# Fitting a minibinder to an ATP-binding cassette protein

How does a small helical protein settle onto a surface where greasy side chains lie among charges and exposed backbone? Covering nonpolar groups is usually favorable, but covering polar ones strips away water that must be replaced by new partners. Such is the problem posed by this site on an ATP-binding cassette domain-containing protein.

Target sequence: MLELRNVSFRVAEGSKDEEKGILENVSFTLEDNKFVAITGPNGGGKSTLAKIIAGIEKPTQGQILLDGEDITNWSITERAKHGISYAFQQPVRFKGVTVFDLINLAAGKEISLSEACQYLSEVGLCAKDYINREVNASLSGGEMKRIEIATVMARGTKLSVFDEPEAGIDLWSFQNLIQVFEKMHKEKKGSILIISHQERILNTADEILVIADGKLVKRGSKEEVLPALLDAAQAETGCEMWQKGVQK

Starting binder, 69 residues: SPEHPSKRDTRQLEDNLEEIARSFKENGVSEDNANIVYFLAQLHAGHENLSPRIRRGLKETVEMIKAAQ

Folding the sequences together gives this model.
């Protein structure tokens, strides 16, 4: 179980001794074997929150606990060792590294070619066509996203974090990505945390967290949260236009 | 099998990481290369016996990324 306690993140702004608050007193728990989506306005702190969980960014205040142990100051490597994975954006290019090499490295042990091919099949790739391919620019965004998810599956992690995994891929690849996440969740081999704006991803989640202006402003099931998001988006559009001097 | 991929992969990953470190020094920290460094840091956790060259290179490149923030 992952727990955030009063997590804040502030950054220096410009050349002066000013700080900008990106996250303010964010607290929540993420139960084991849950599919949780994070959504909200762009610039609201969602990506920063994911990076803090992954250990890419360190909170300026507050604590992060994993199974009751304080992991706030753990490195990316230490968090990965204890079952936190972060799926990175495209492209990850490795001269002379094949898809098989990458999956085998992700597994953290020697695995057979047959086992590696199974991970590719689970993400909807024909293993014969991909297992010996070099991880380079010839792979499409959708292909690379599926390979990246296969590496997460091969690691068998307790918590997998995805920051807008649908970004920059075509519609067909997006539909297949949804099926992969649904399969990962159905098999209950860990928790999934996805930052997304896509209604289809939000509809798949057990819970939705809304992050706005650096704060957790709502949490609940899709039935509880999605109607409120639609109402708030309509009100926010009107309100923001008034505040910015634009009325539509 | 004649050669286990992890032996070959380690050498190529070392060379890729050194190229990134050189690019950070010459061109500054890019988001794409920072993501690669963090991805390799996660793989290092899965392969506890990865080379000291990777461990040292990851430490250096992570420090460069943090200094640029």
């Amino acid at each position: 179980m992952l727990e955030l306690r009063n997590v804040s993140f502030r950054v220096a702004e410009g050349s002066k001794d000013e700080e900008k608050g990106i996250l303010e007193n964010v607290s929540f728990t993420l139960e084991d074997n849950k599919f949780v989506a994070i959504t909200g306005p762009n610039g609201g702190g969602k990506s920063t929150l994911a990076k803090i969980i992954a250990g890419i960014e360190k909170p300026t205040q507050g604590q992060i606990l994993l199974d009751g142990e304080d992991i706030t100051n753990w490195s990316i490597t230490e968090r990965a060792k204890h079952g936190i994975s972060y799926a990175f954006q495209q492209p990850v290019r490795f001269k002379g590294v094949t898809v098989f090499d990458l999956i085998n490295l992700a597994a953290g042990k020697e695995i057979s070619l047959s086992e590696a091919c199974q991970y590719l099949s689970e993400v909807g790739l024909c293993a014969k066509d991909y297992i010996n391919r070099e991880v380079n620019a010839s792979l499409s965004g959708g292909e690379m996203k599926r390979i990246e998810i296969a590496t997460v599956m091969a690691r068998g992690t307790k918590l997998s974090v995805f920051d807008e995994p649908e970004a920059g891929i075509d519609l067909w690849s997006f539909q297949n990505l949804i099926q992969v996440f649904e399969k990962m969740h159905k098999e209950k081999k860990g928790s999934i945390l996805i930052i997304s704006h896509q209604e289809r991803i939000l509809n798949t989640a057990d819970e939705i967290l809304v992050i706005a202006d650096g704060k957790l402003v709502k949490r609940g099931s899709k039935e509880e949260v999605l109607p409120a998001l639609l109402d708030a988006a309509q009100a926010e559009t009107g309100c923001e236009m008034w505040q910015k001097g634009v009325q539509k | 099998s004649p050669e286990h991929p992890s032996k070959r992969d380690t050498r190529q990953l070392e060379d890729n990481l050194e190229e990134i470190a050189r690019s950070f020094k010459e061109n500054g920290v890019s988001e794409d290369n920072a993501n690669i460094v963090y991805f390799l840091a996660q793989l290092h956790a899965g392969h506890e016996n990865l080379s000291p060259r990777i461990r040292r290179g990851l430490k250096e490149t992570v420090e460069m990324i943090k200094a640029a923030q």

Every structure and outcome here is a computed prediction, untested by experiment. Each candidate is made from the best design so far, the parent, and compared with it. All changes are in the binder, and target residues are marked as such.

## D9L

Problem: What happens when leucine replaces an aspartate in helix 1?

Solution: Predicted binding is stronger, and D9L is kept. D9 sits against target D101, a like charge. L9 still touches that residue and adds target V97, so the change probably trades repulsion for nonpolar packing.

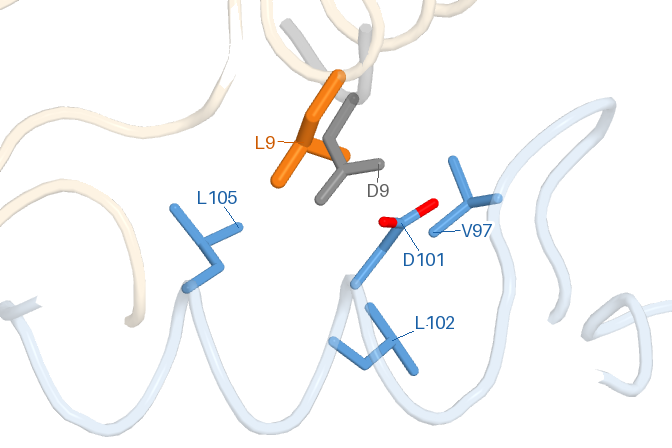
D9L, with the old side chain gray, the new one orange, and target V97, D101, L102 and L105 blue. Dashes in these pictures mark polar contacts in a single prediction; some don't hold up in repeat predictions, and the text doesn't count them.

## N35F and Q42V

Problem: How does helix 2 take to two hydrophobic residues in place of amides?

Solution: Predicted binding is far weaker, so the parent stays. There, N35 touches target F88, while Q42 lies against target I76, A80 and Y86 and hydrogen-bonds to the last one's backbone. Valine's side chain cannot make that bond, but this candidate cannot be placed reliably, leaving the cause uncertain.

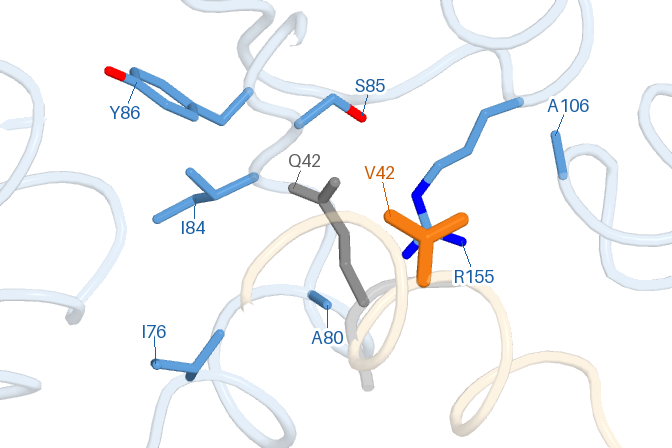
Q42V, with target I76, A80, Y86 and their neighbors.

## Y38W and L43Y

Problem: What do two bulkier side chains do in helix 2?

Solution: Predicted binding is about the same, and neither is kept. W38 meets target I56, I76 and F88, as tyrosine does. Y43 retains leucine's partners and adds a hydrogen bond to target T151, which may only repay the cost of shedding water.

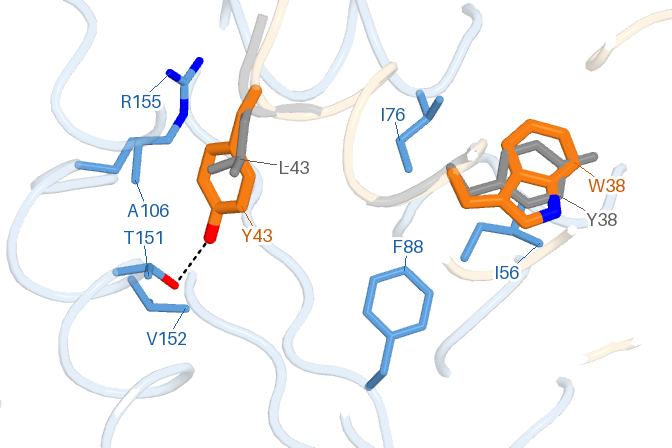
L43Y and Y38W, with target I56, I76, F88, A106, T151 and R155.

## E3F and I36K

Problem: What if the opening loop loses a charge while helix 2 gains one?

Solution: The candidate is predicted to bind more strongly and becomes the parent. E3 only grazes target G108, whereas F3 spreads over target N104, L105, G108, K109 and E110. K36, like isoleucine, rests on target V92 and F94. The contacts point toward F3, though neither change is tested alone.

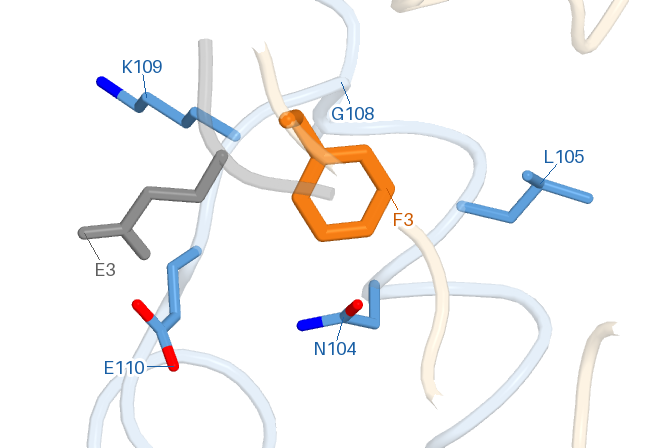
E3F, with target N104, L105, G108, K109 and E110.

## Q12A and A41L

Problem: What follows from shrinking a helix 1 residue and enlarging one in helix 2?

Solution: Predicted binding strengthens, and both changes carry forward. Position 12 stays against target G96. L41 preserves a backbone hydrogen bond to target T77 and adds packing with target I76. Either an easier fit or the extra nonpolar contact could be responsible.

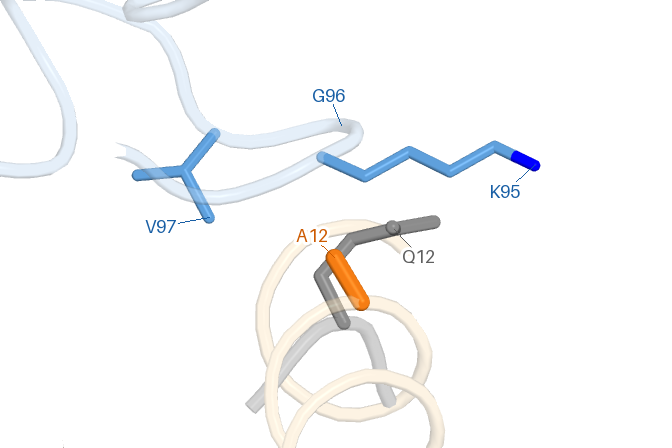
Q12A, with target K95, G96 and V97.

## A12F

Problem: How does an aromatic ring fare at that helix 1 position?

Solution: It weakens predicted binding, so alanine stays. F12 still touches only target G96. Although polar contacts appear elsewhere, binder R8 loses its hydrogen bond to that glycine's backbone, and binder S1 loses one to target E110. The ring may nudge the binder's first residues out of position.

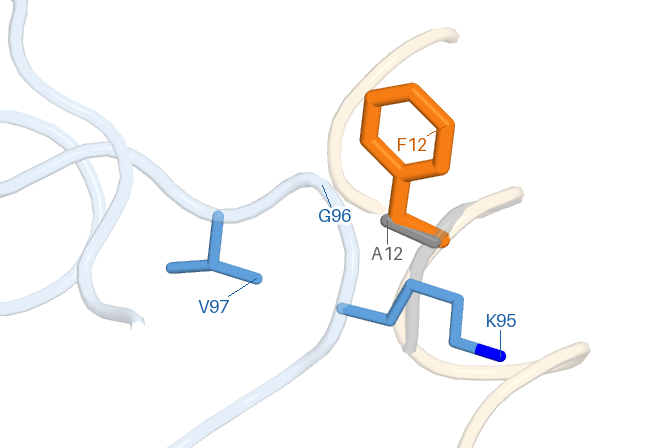
A12F, with target K95, G96 and V97.

## A12F and Y38E

Problem: What if the same ring comes with a glutamate in helix 2?

Solution: Predicted binding is weaker than the parent's, and both are dropped. F12 remains on target G96, and E38 keeps tyrosine's partners, target I56, I76 and F88. A charge seems ill suited to that greasy patch, but A12F alone could explain the loss.

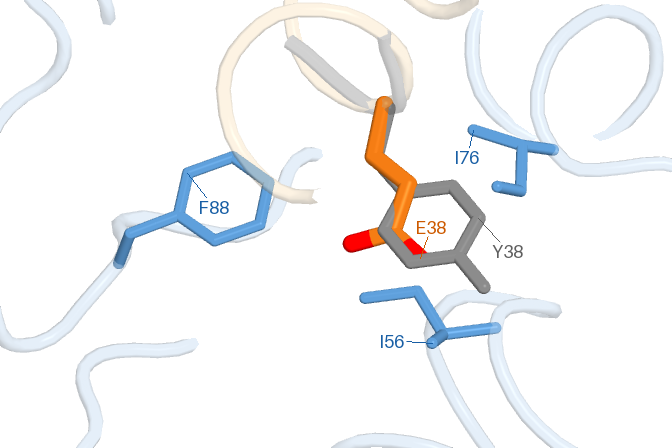
Y38E, with target I56, I76 and F88.

## V62H

Problem: Does swapping valine for histidine in helix 3 matter?

Solution: Predicted binding hardly moves, and the parent stands. Neither residue makes lasting contact with the target, which probably explains the indifference.

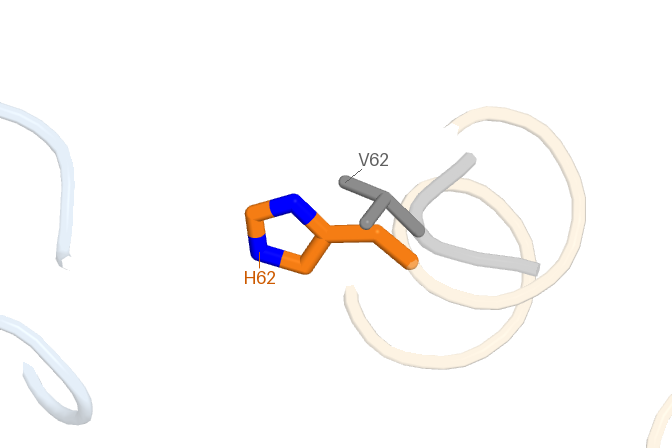
V62H, with no target residue near enough to draw.

## A45L

Problem: What does leucine do in the loop after helix 2?

Solution: It leaves predicted binding much as it was and is not adopted. Contact shifts from target G108 to target L105, and binder E19 gains a salt bridge with target K95. These contacts do not explain the lack of benefit.

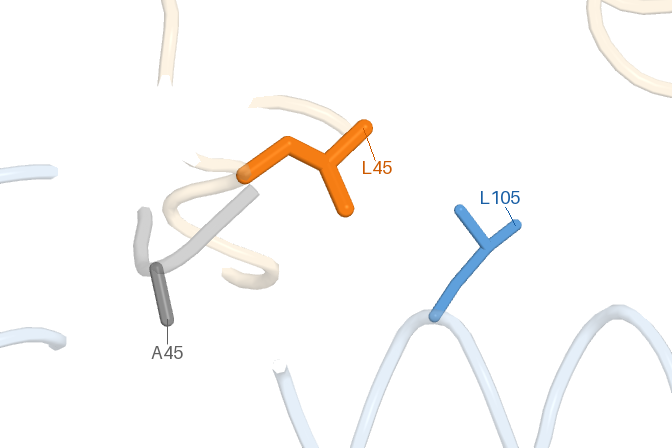
A45L beside target L105, with the old binder laid onto the new pose.

## L41N

Problem: What happens when this helix 2 leucine becomes a similarly sized amide?

Solution: Predicted binding holds level, and L41 stays. Asparagine gives up target I76 but retains the backbone bond to target T77. That packing thus appears dispensable, hinting that Q12A matters more in the earlier pair.

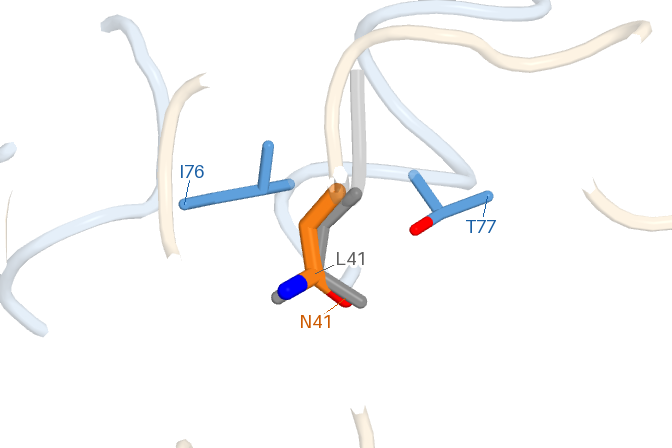
L41N, with target I76 and T77.

## F3R and Q42T

Problem: How do arginine in the opening loop and threonine in helix 2 fare together?

Solution: Weaker binding is predicted, so the parent remains. R3 forms a salt bridge with target E110 but abandons the ring's other partners. T42 loses contact with target I76 and Y86, including the bond to the latter's backbone. Either loss could be to blame.

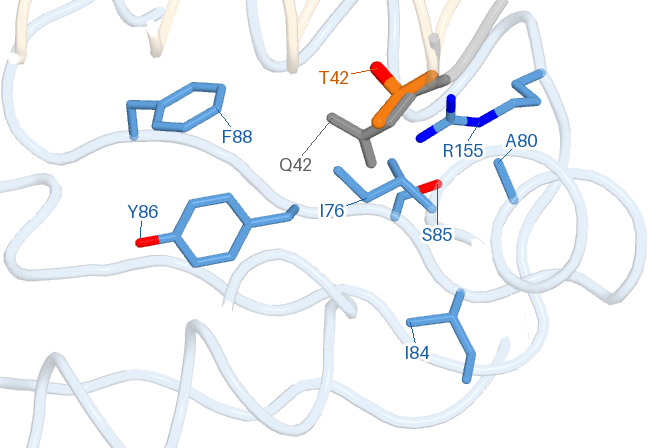
Q42T, with target I76, A80, Y86, R155 and their neighbors.

## L43F

Problem: What does phenylalanine do in place of this helix 2 leucine?

Solution: Predicted binding is essentially unchanged, and leucine stays. F43 extends beyond target L105 to target A106 and R155. As with tyrosine, a larger side chain seems tolerated but unrewarded.

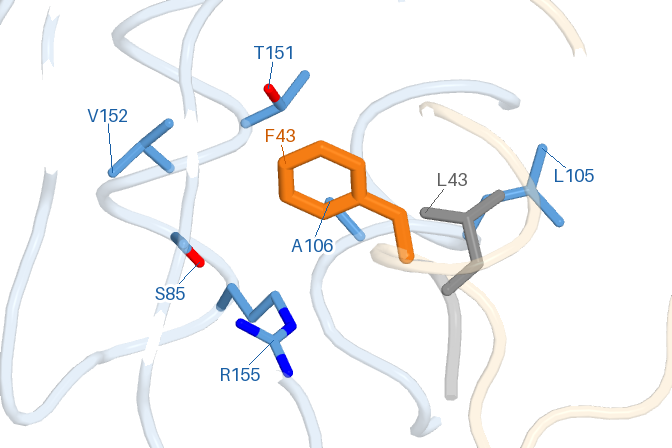
L43F, with target L105, A106, R155 and their neighbors.

## F3Y and A12W

Problem: What if the loop's ring gains a hydroxyl and helix 1 gains a tryptophan?

Solution: The pair weakens predicted binding and is set aside. Y3 retains only target G108 and K109. W12 adds target F94, V97, L105 and a bond to the target K95 backbone, but binder S1 and R8 lose their hydrogen bonds, as with A12F alone. A large residue may gain contacts at its neighbors' expense, though F3Y could also contribute.

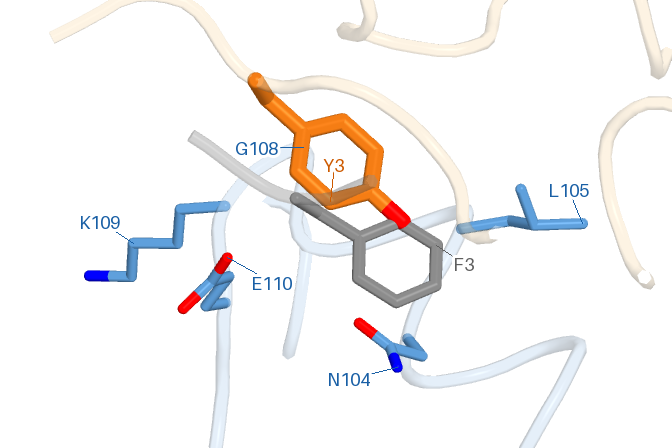
F3Y, with target N104, L105, G108, K109 and E110.

## H44L

Problem: How does leucine compare with histidine at the end of helix 2?

Solution: Predicted binding is stronger, making this candidate the parent. H44 touches target K81, whereas L44 meets target L105, plausibly a better nonpolar match. Other contacts shift too: binder H47 gains a bond to the target L105 backbone, while binder L41 loses its bond to target T77.

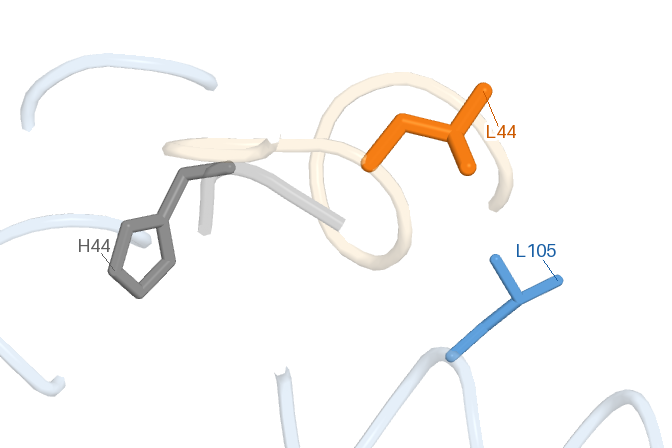
H44L beside target L105, with the old binder laid onto the new pose.

## A45S

Problem: Does a hydroxyl in the adjoining loop make a difference?

Solution: Predicted binding is similar, so alanine remains. S45 keeps target T77 and adds target A80, but gains no hydrogen bond to the target, perhaps explaining the tie.

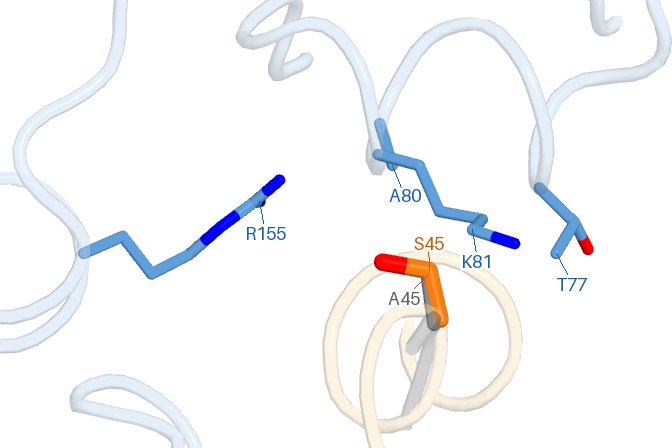
A45S, with target T77, A80, K81 and R155.

## F3R and L40K

Problem: What comes of placing positive charges in the opening loop and helix 2?

Solution: Predicted binding weakens, and neither change is kept. Of the ring's partners, R3 holds only target E110. K40 stays on target F94 and bonds to the target R93 backbone, but binder K36 and F39 slip off target F94. Lost packing in either region may outweigh the new bond.

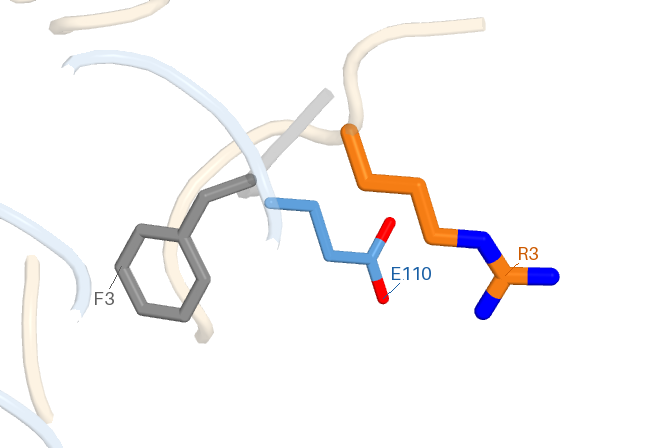
F3R beside target E110, with the old binder laid onto the new pose.

## P2Q and R8N

Problem: What do amide side chains do in the opening loop and helix 1?

Solution: Predicted binding is about even, and the parent is retained. Position 2 only brushes the target either way. N8 loses arginine's bond to the target G96 backbone and its salt bridge with target D101. A new bridge from binder E19 to target K95 may compensate, or R8's contacts may matter little.

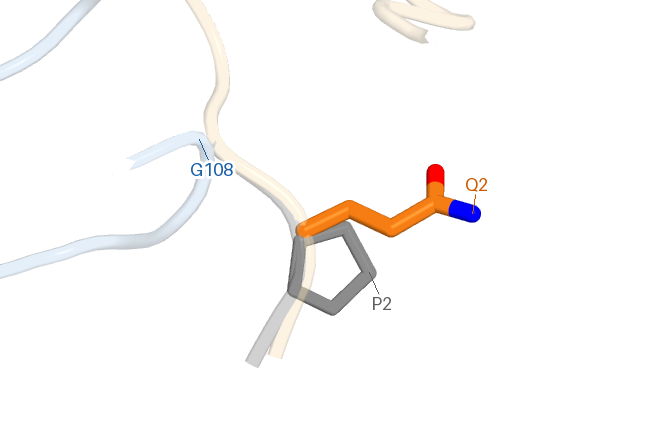
P2Q, with target G108.

## The resulting design

The best design is the H44L candidate, which also carries E3F, D9L, Q12A, I36K and A41L. Its predicted binding is far stronger than the start's, and its interface is modelled with confidence.

Final sequence: SPFHPSKRLTRALEDNLEEIARSFKENGVSEDNANKVYFLLQLLAGHENLSPRIRRGLKETVEMIKAAQ

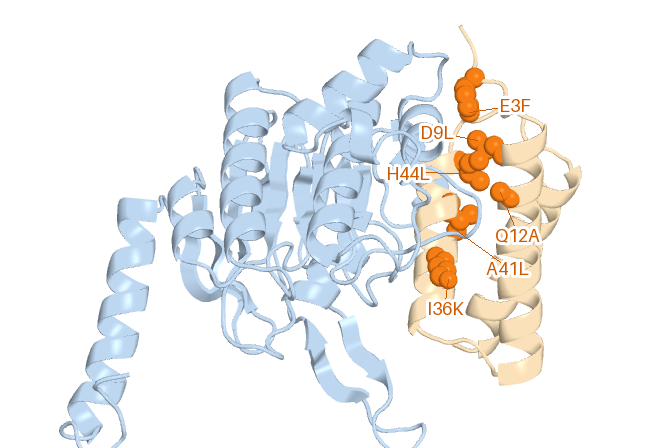
The whole complex, with the target pale blue, the binder pale orange, and side chains that differ from the start as orange spheres.

## What this target wants

The predictions favor leucine at binder position 9, beside target V97 and D101, and at 44, against target L105. They prefer alanine to a large ring at 12, facing target G96. Phenylalanine appears to suit position 3, along the target stretch from N104 to E110, although that evidence comes entirely from paired changes.

Helix 2 supplies much of the remaining interface. Binder Y38 covers target I56, I76 and F88, while binder K36, F39 and L40 gather around target F94. Binder Q42 reaches the target Y86 backbone, and both candidates that replace it have weaker predicted binding, each with a second change. Binder positions 41, 43, 45 and 62 tolerate the alternatives tried singly.

The predictions argue against an acid at 9 and aromatic bulk at 12 and, less certainly, against arginine at 3, charges at 38 or 40, and a shorter side chain at 42.